Nanobody variants against a Coprobacter carbon storage regulator

The target is a carbon storage regulator from Coprobacter, possibly one domain of it. The modelled site spans several strands and nearby loops, rich in charged side chains.

Target sequence: MKGFTIYINDKKVNIAIKHGVSMIIVDQTCDKFCITVSGLDIERQEHQWWVRQDLTIGDKIRIVATEMEESDLPVKRTIIDRRNLYRRYSELKERLTKKGLLK

Starting nanobody (VHH): EVKLVESGGGLVQPGGSLRLSCAASGFTVSKYDVGWYRQTPGKQRDLVADINTNGDTVYGDSVKGRFTISRDNTKNTVYLQMNSLKPEDTAVYYCAASDRRKALENYWGQGTQVTVSS

Predicted structure:
Amino acid sequence: MKGFTIYINDKKVNIAIKHGVSMIIVDQTCDKFCITVSGLDIERQEHQWWVRQDLTIGDKIRIVATEMEESDLPVKRTIIDRRNLYRRYSELKERLTKKGLLK
Amino acid sequence: EVKLVESGGGLVQPGGSLRLSCAASGFTVSKYDVGWYRQTPGKQRDLVADINTNGDTVYGDSVKGRFTISRDNTKNTVYLQMNSLKPEDTAVYYCAASDRRKALENYWGQGTQVTVSS
């Protein structure tokens, strides 16, 4: 399956999600650069995390599209319940309609 | 126990060639991503070449077209053929194996010195 191999200096991680989203985010928070490698797996209904670490000046990040059988094992996963998300959206919409803020 | 033993380093003139070997024991090289990294004093180890379990290869930008990584499953060994060597290729070269189920974790060899000078 197609995916990404991410190199952070001399370390690497393989990620591949058949149906979902792979996310590679580099951000600056509180005077530090940070990289997060995560994804949403729709089939497993999971948010999966592989990497969350600080970066320093001179660090090298390489992202390569590659083929692999499966992702590396995530460090953390959380279950995504889309039915609860729909329920909360519906409840909010109903409350706003009753208050005359929506038609 | 996973072990990696590098060999084949040495002194070579600019434009020369070397072939590095990484002999693996305690695991089958075809089941791990195996690669070469290099380090100069004062710098972090940097990617040279990597071969995954599918046989797909990744090269560092400065070595593309000059270096070739390959795997011999019968000898349980990964090779790095280094051609058209330059003084900036001088470094300690390390073999690394990545367990495909453990992100950011490598098994490392002891390293072999490559020196390119007149």

All structures and binding outcomes here are computer predictions, not measurements. Numbering runs sequentially along each chain.

At the start, the binder's Asp33 (CDR1) and Asp50 (CDR2) form salt bridges with target Lys12. CDR3 lies along the same strand, while framework residues meet target Asp10, Lys60 and Arg62. Each candidate makes a swap in the parent, the best design so far, and replaces it only by ranking higher.

What does Asp50→Ser do in CDR2?

Result: Computed binding goes down sharply. The parent's aspartate pairs with target Lys12 and hydrogen-bonds to Tyr7. Serine is shorter and uncharged, and the model cannot place this candidate reliably.

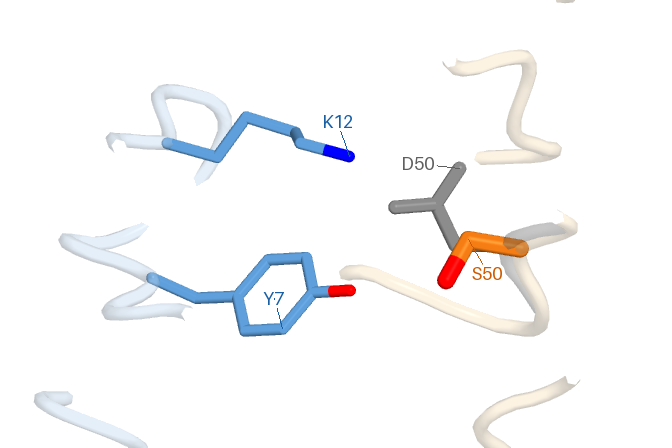
Asp50→Ser laid onto the parent's pose, with the old side chain gray, the new one orange, and target Tyr7 and Lys12 blue. The close-ups each come from a single predicted structure, whose polar contacts are dashed; the text follows the consensus of the predictions, so the two can differ.

How does Asp50→Asn compare with the parent?

Result: The modelled interaction gets much weaker, with no dependable binding geometry. Asparagine keeps aspartate's size and can hydrogen-bond, which suggests that the missing charge matters.

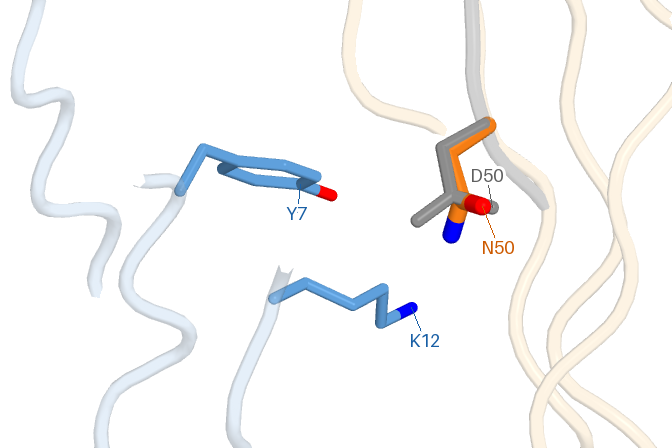
Asp50→Asn on the parent's pose, beside target Tyr7 and Lys12.

What follows from Leu104→Asp in CDR3?

Result: The modelled interface deteriorates. Leucine rests against target Lys11, Lys12 and Val51 and shares a backbone hydrogen bond with Lys12. Aspartate holds no lasting contact, probably because a short, charged group suits these hydrocarbon surfaces poorly.

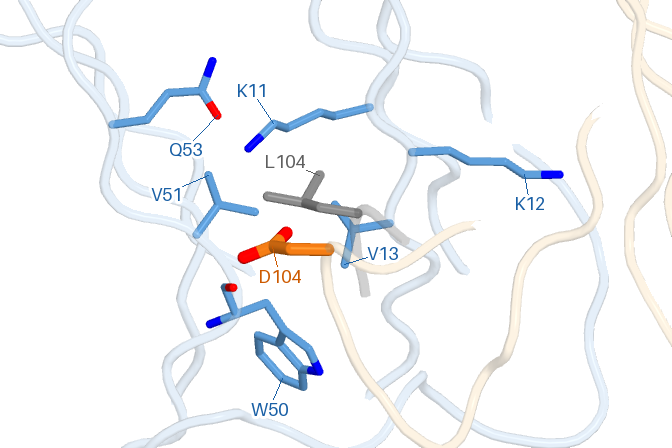
Leu104→Asp near target Lys11, Lys12 and Val51.

How does Ser98→Trp fare in CDR3?

Result: It is predicted to diminish binding. Tryptophan touches target Lys12 as serine does, but binder Ala103, Leu104 and Asn106 lose contacts along target residues 10 to 13. The bulky ring may displace its own loop.

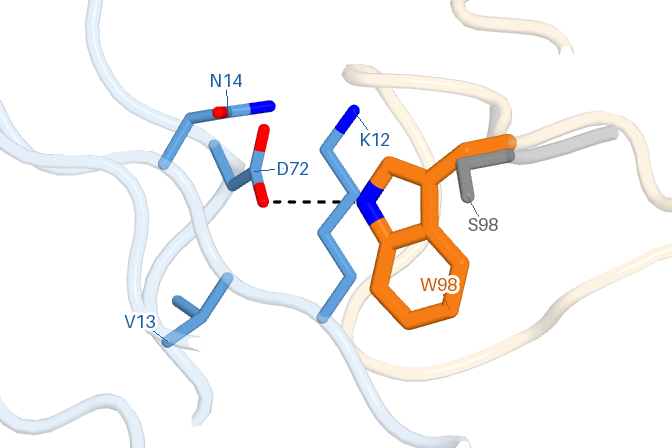
Ser98→Trp with target Lys12, Val13, Asn14 and Asp72.

What happens with Asp33→Gln in CDR1?

Result: By the model, this candidate is far less likely to bind, and its placement is uncertain. Aspartate pairs with target Lys12 and hydrogen-bonds to Asn14. Neutral glutamine cannot supply that salt bridge, a likely reason for the drop.

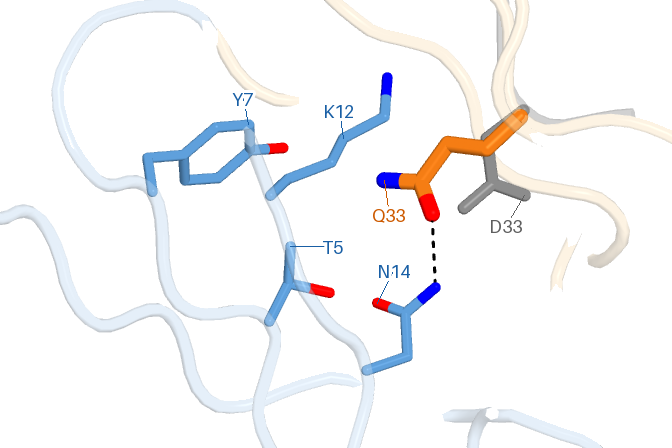
Asp33→Gln near target Lys12 and Asn14.

What about Leu104→Glu?

Result: Computed binding goes down. In place of leucine's packing and backbone bond, glutamate only grazes target Lys12, Trp50 and Val51. Both acids fall short here, pointing to a preference for a nonpolar side chain.

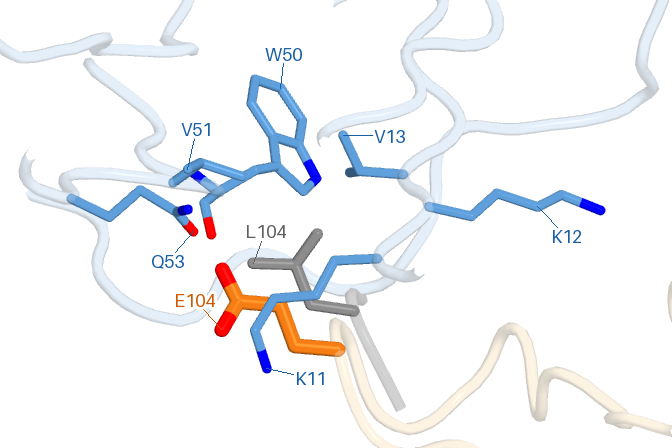
Leu104→Glu beside target Lys12, Trp50 and Val51.

What is the effect of Arg100→Ser in CDR3?

Result: The modelled interface deteriorates severely, leaving no trustworthy arrangement to inspect. Arginine hydrogen-bonds to the backbone of target Glu70, within an acidic loop. Serine presumably lacks the reach and positive charge that suit this loop.

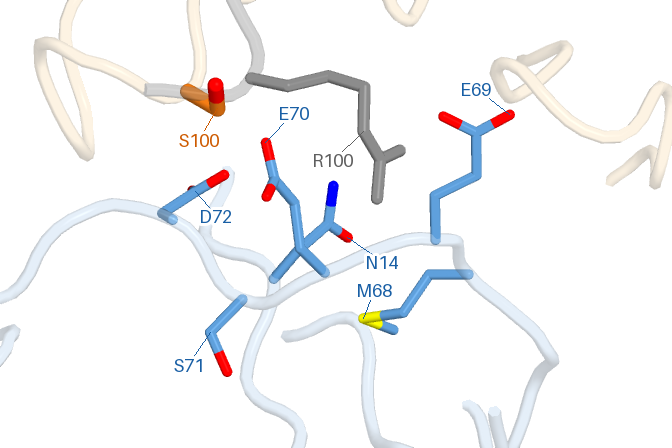
Arg100→Ser by target Glu69, Glu70 and Asp72.

Where does Val58→Glu, in CDR2, leave the design?

Result: The modelled interaction gets weaker. Glutamate keeps valine's contacts with target Tyr7 and Val64 and adds a salt bridge to Arg62. However, binder Asn52 loses its hydrogen bond to target Glu67, and binder Ser98 leaves target Lys12. Those losses may outweigh the new charge pair.

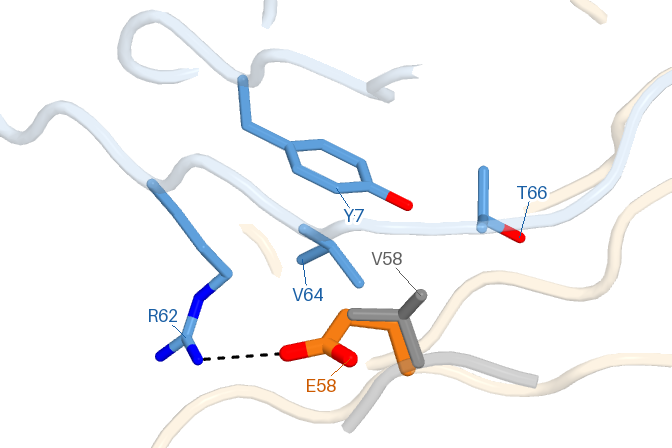
Val58→Glu among target Tyr7, Arg62 and Val64.

How does the model rate Ala103→Leu in CDR3?

Result: The candidate is less likely to bind, by the model. Alanine touches only target Val13, whereas leucine also reaches Trp50, Asp72, Pro74 and Val75. Yet binder Leu104 loses its backbone bond to target Lys12, and binder Asp61 its salt bridge to target Arg62. Wider contact seems to come at the cost of alignment.

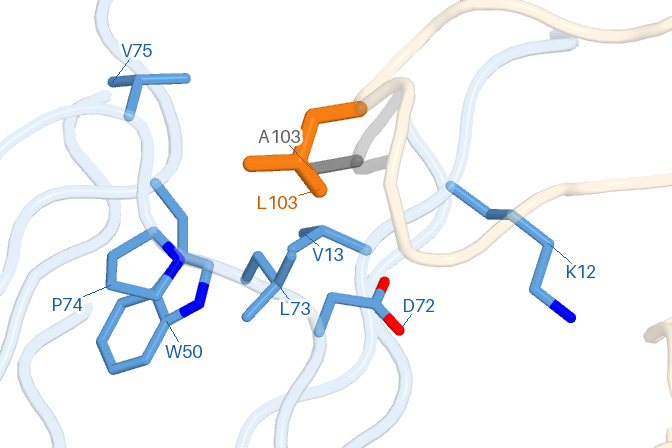
Ala103→Leu with target Val13, Trp50, Asp72, Pro74 and Val75.

What does Val58→Ala do?

Result: Computed binding is essentially unchanged, and the parent stays. Alanine keeps target Tyr7 but gives up Val64, while binder Arg101 picks up target Leu73. The Val64 contact appears dispensable.

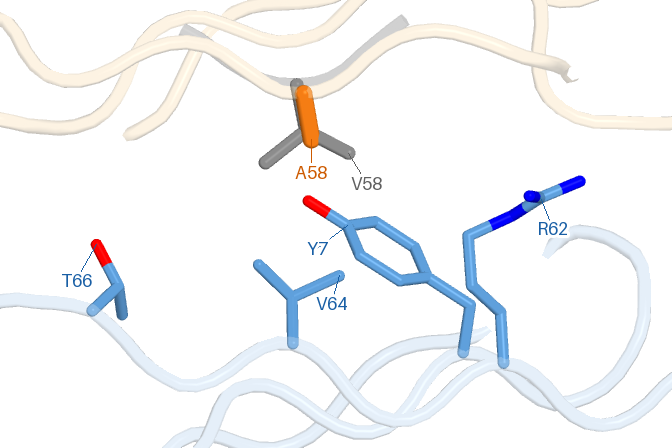
Val58→Ala near target Tyr7 and Val64.

And Asp33→Lys?

Result: This swap is predicted to diminish binding greatly, and no reliable complex emerges. A positive charge replaces the acid paired with target Lys12, probably turning attraction into repulsion.

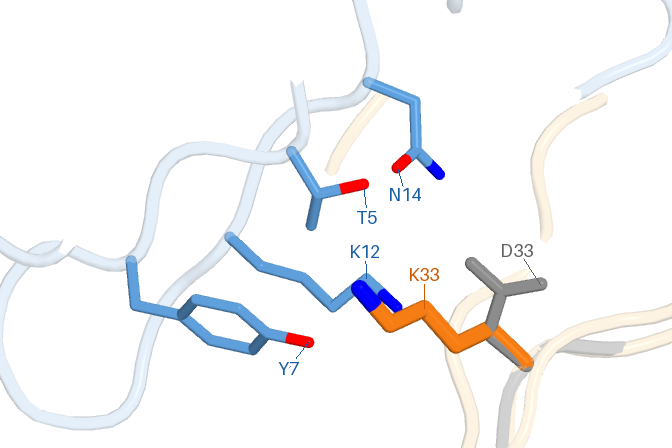
Asp33→Lys on the parent's pose, near target Lys12 and Asn14.

How does Val58→Leu turn out?

Result: Computed binding goes down. Leucine meets target Tyr7 and Val64 just as valine does, but binder Asp61 loses its salt bridge to target Arg62. Taken with glutamate and alanine, this suggests little room for anything larger than valine.

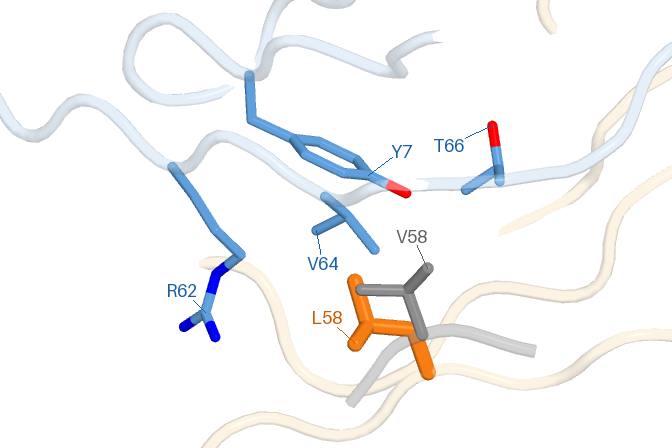
Val58→Leu beside target Tyr7, Arg62 and Val64.

What comes of Asn52→Tyr in CDR2?

Result: The modelled interaction gets far weaker. Asparagine hydrogen-bonds to the backbone of target Glu67. A large ring may not fit there, though the candidate's position is too uncertain to confirm this.

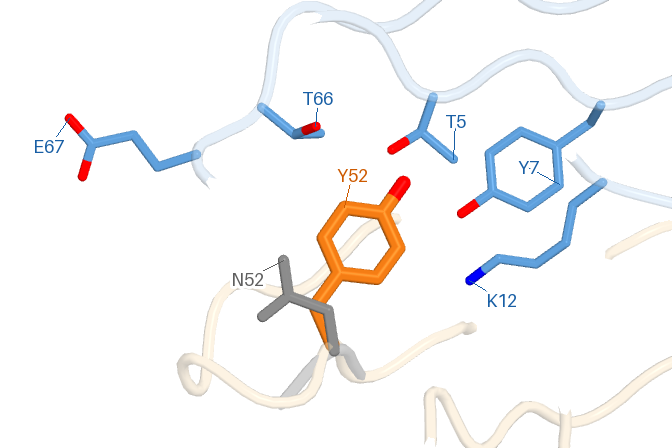
Asn52→Tyr on the parent's pose, by target Thr66 and Glu67.

What happens with Ser98→Gly?

Result: Computed binding falls steeply, and the model settles on no clear placement. Glycine removes the side chain at a position touching target Lys12. That modest contact hardly explains so large a drop, and a floppier CDR3 may contribute.

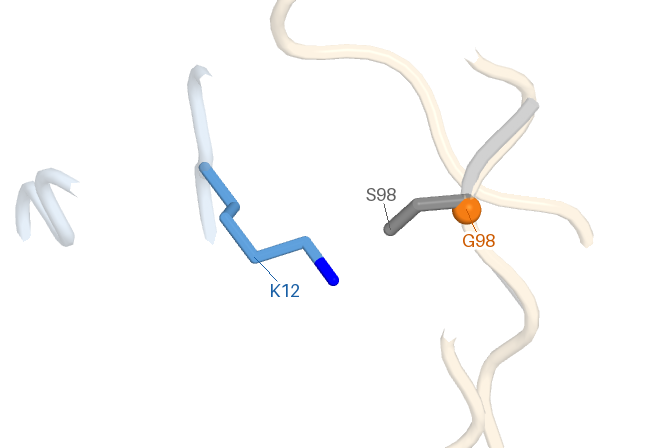
Ser98→Gly next to target Lys12.

How does Asp50→Met fare?

Result: The model makes binding much less likely and gives no credible geometry. Methionine could lean on target Tyr7 but cannot form the salt bridge to Lys12. As with serine and asparagine, the lost charge is the probable cause.

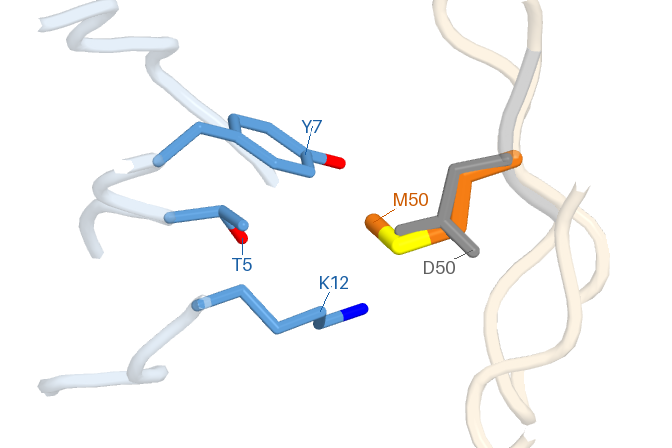
Asp50→Met on the parent's pose, with target Thr5, Tyr7 and Lys12.

What is the effect of Ser98→Met?

Result: The modelled interaction holds about level, so the parent remains. Methionine keeps the contact with target Lys12. Binder Asp50, Asp56 and Arg100 gain packing against target Lys12, Glu67 and Asn14 respectively, without evident benefit.

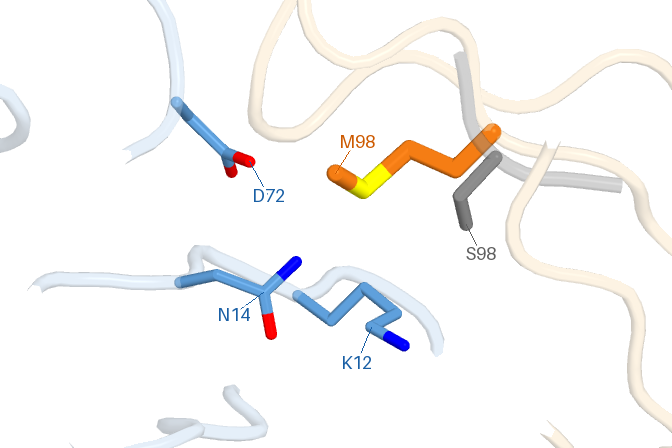
Ser98→Met near target Lys12, Asn14 and Asp72.

What does Asn54→Ala do in CDR2?

Result: Computed binding goes up, and this candidate becomes the parent. Asparagine only skims target Glu67, Met68 and Glu69, whereas alanine settles against Met68. Binder Asp56 now touches target Glu67, and binder Arg100 gains a backbone hydrogen bond with target Leu73. A small nonpolar group may let CDR2 sit closer.

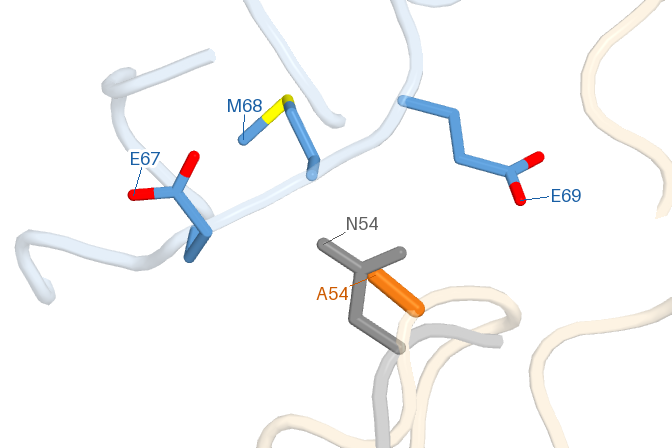
Asn54→Ala beside target Glu67, Met68 and Glu69.

With Ala54 in place, what follows from Ser98→His?

Result: The modelled interface improves, and the swap is kept. Histidine retains serine's contact with target Lys12 and also touches and hydrogen-bonds to Asp72. Its polar ring seems to link strand and loop, which neither methionine nor tryptophan does here.

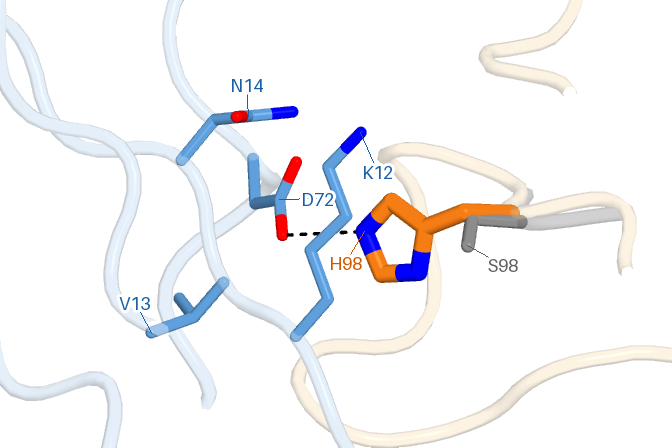
Ser98→His with target Lys12 and Asp72.

The best design overall carries Asn54→Ala + Ser98→His. Its computed binding is far above that of the start, though the predicted interface is only moderately certain.

Final sequence: EVKLVESGGGLVQPGGSLRLSCAASGFTVSKYDVGWYRQTPGKQRDLVADINTAGDTVYGDSVKGRFTISRDNTKNTVYLQMNSLKPEDTAVYYCAAHDRRKALENYWGQGTQVTVSS

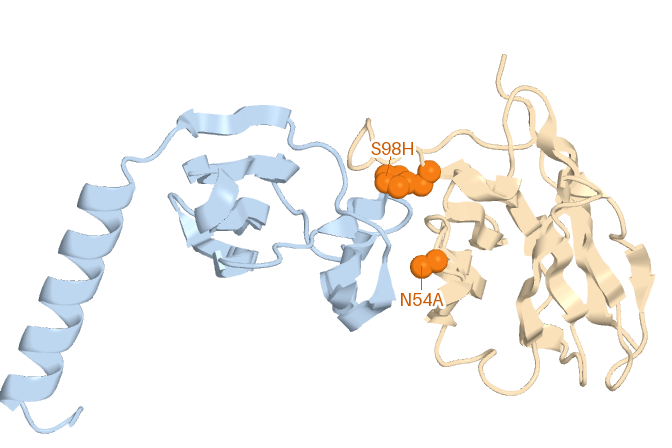
The final complex, with the target pale blue, the binder pale orange, and Asn54→Ala + Ser98→His as orange spheres.

The predictions favor a binder built around target Lys12: aspartates at binder positions 33 and 50 to pair with its charge, and leucine at 104 to lie against it and bond to its backbone. Along target residues 67 to 73, they favor the binder's compact, polar Asn52, small Ala54, hydrogen-bonding His98 and long, positive Arg100. Framework contacts with target Asp10, Lys60 and Arg62 persist in the final design, but no swap tests them directly.

By the model, binder positions 58 and 103 are best kept small. The changes to avoid are removing the acid at 33 or 50, adding one at 104, shortening 100 to serine, putting tyrosine at 52, and using glycine or tryptophan at 98. New contacts appear most useful when they leave the existing hydrogen bonds and salt bridges intact.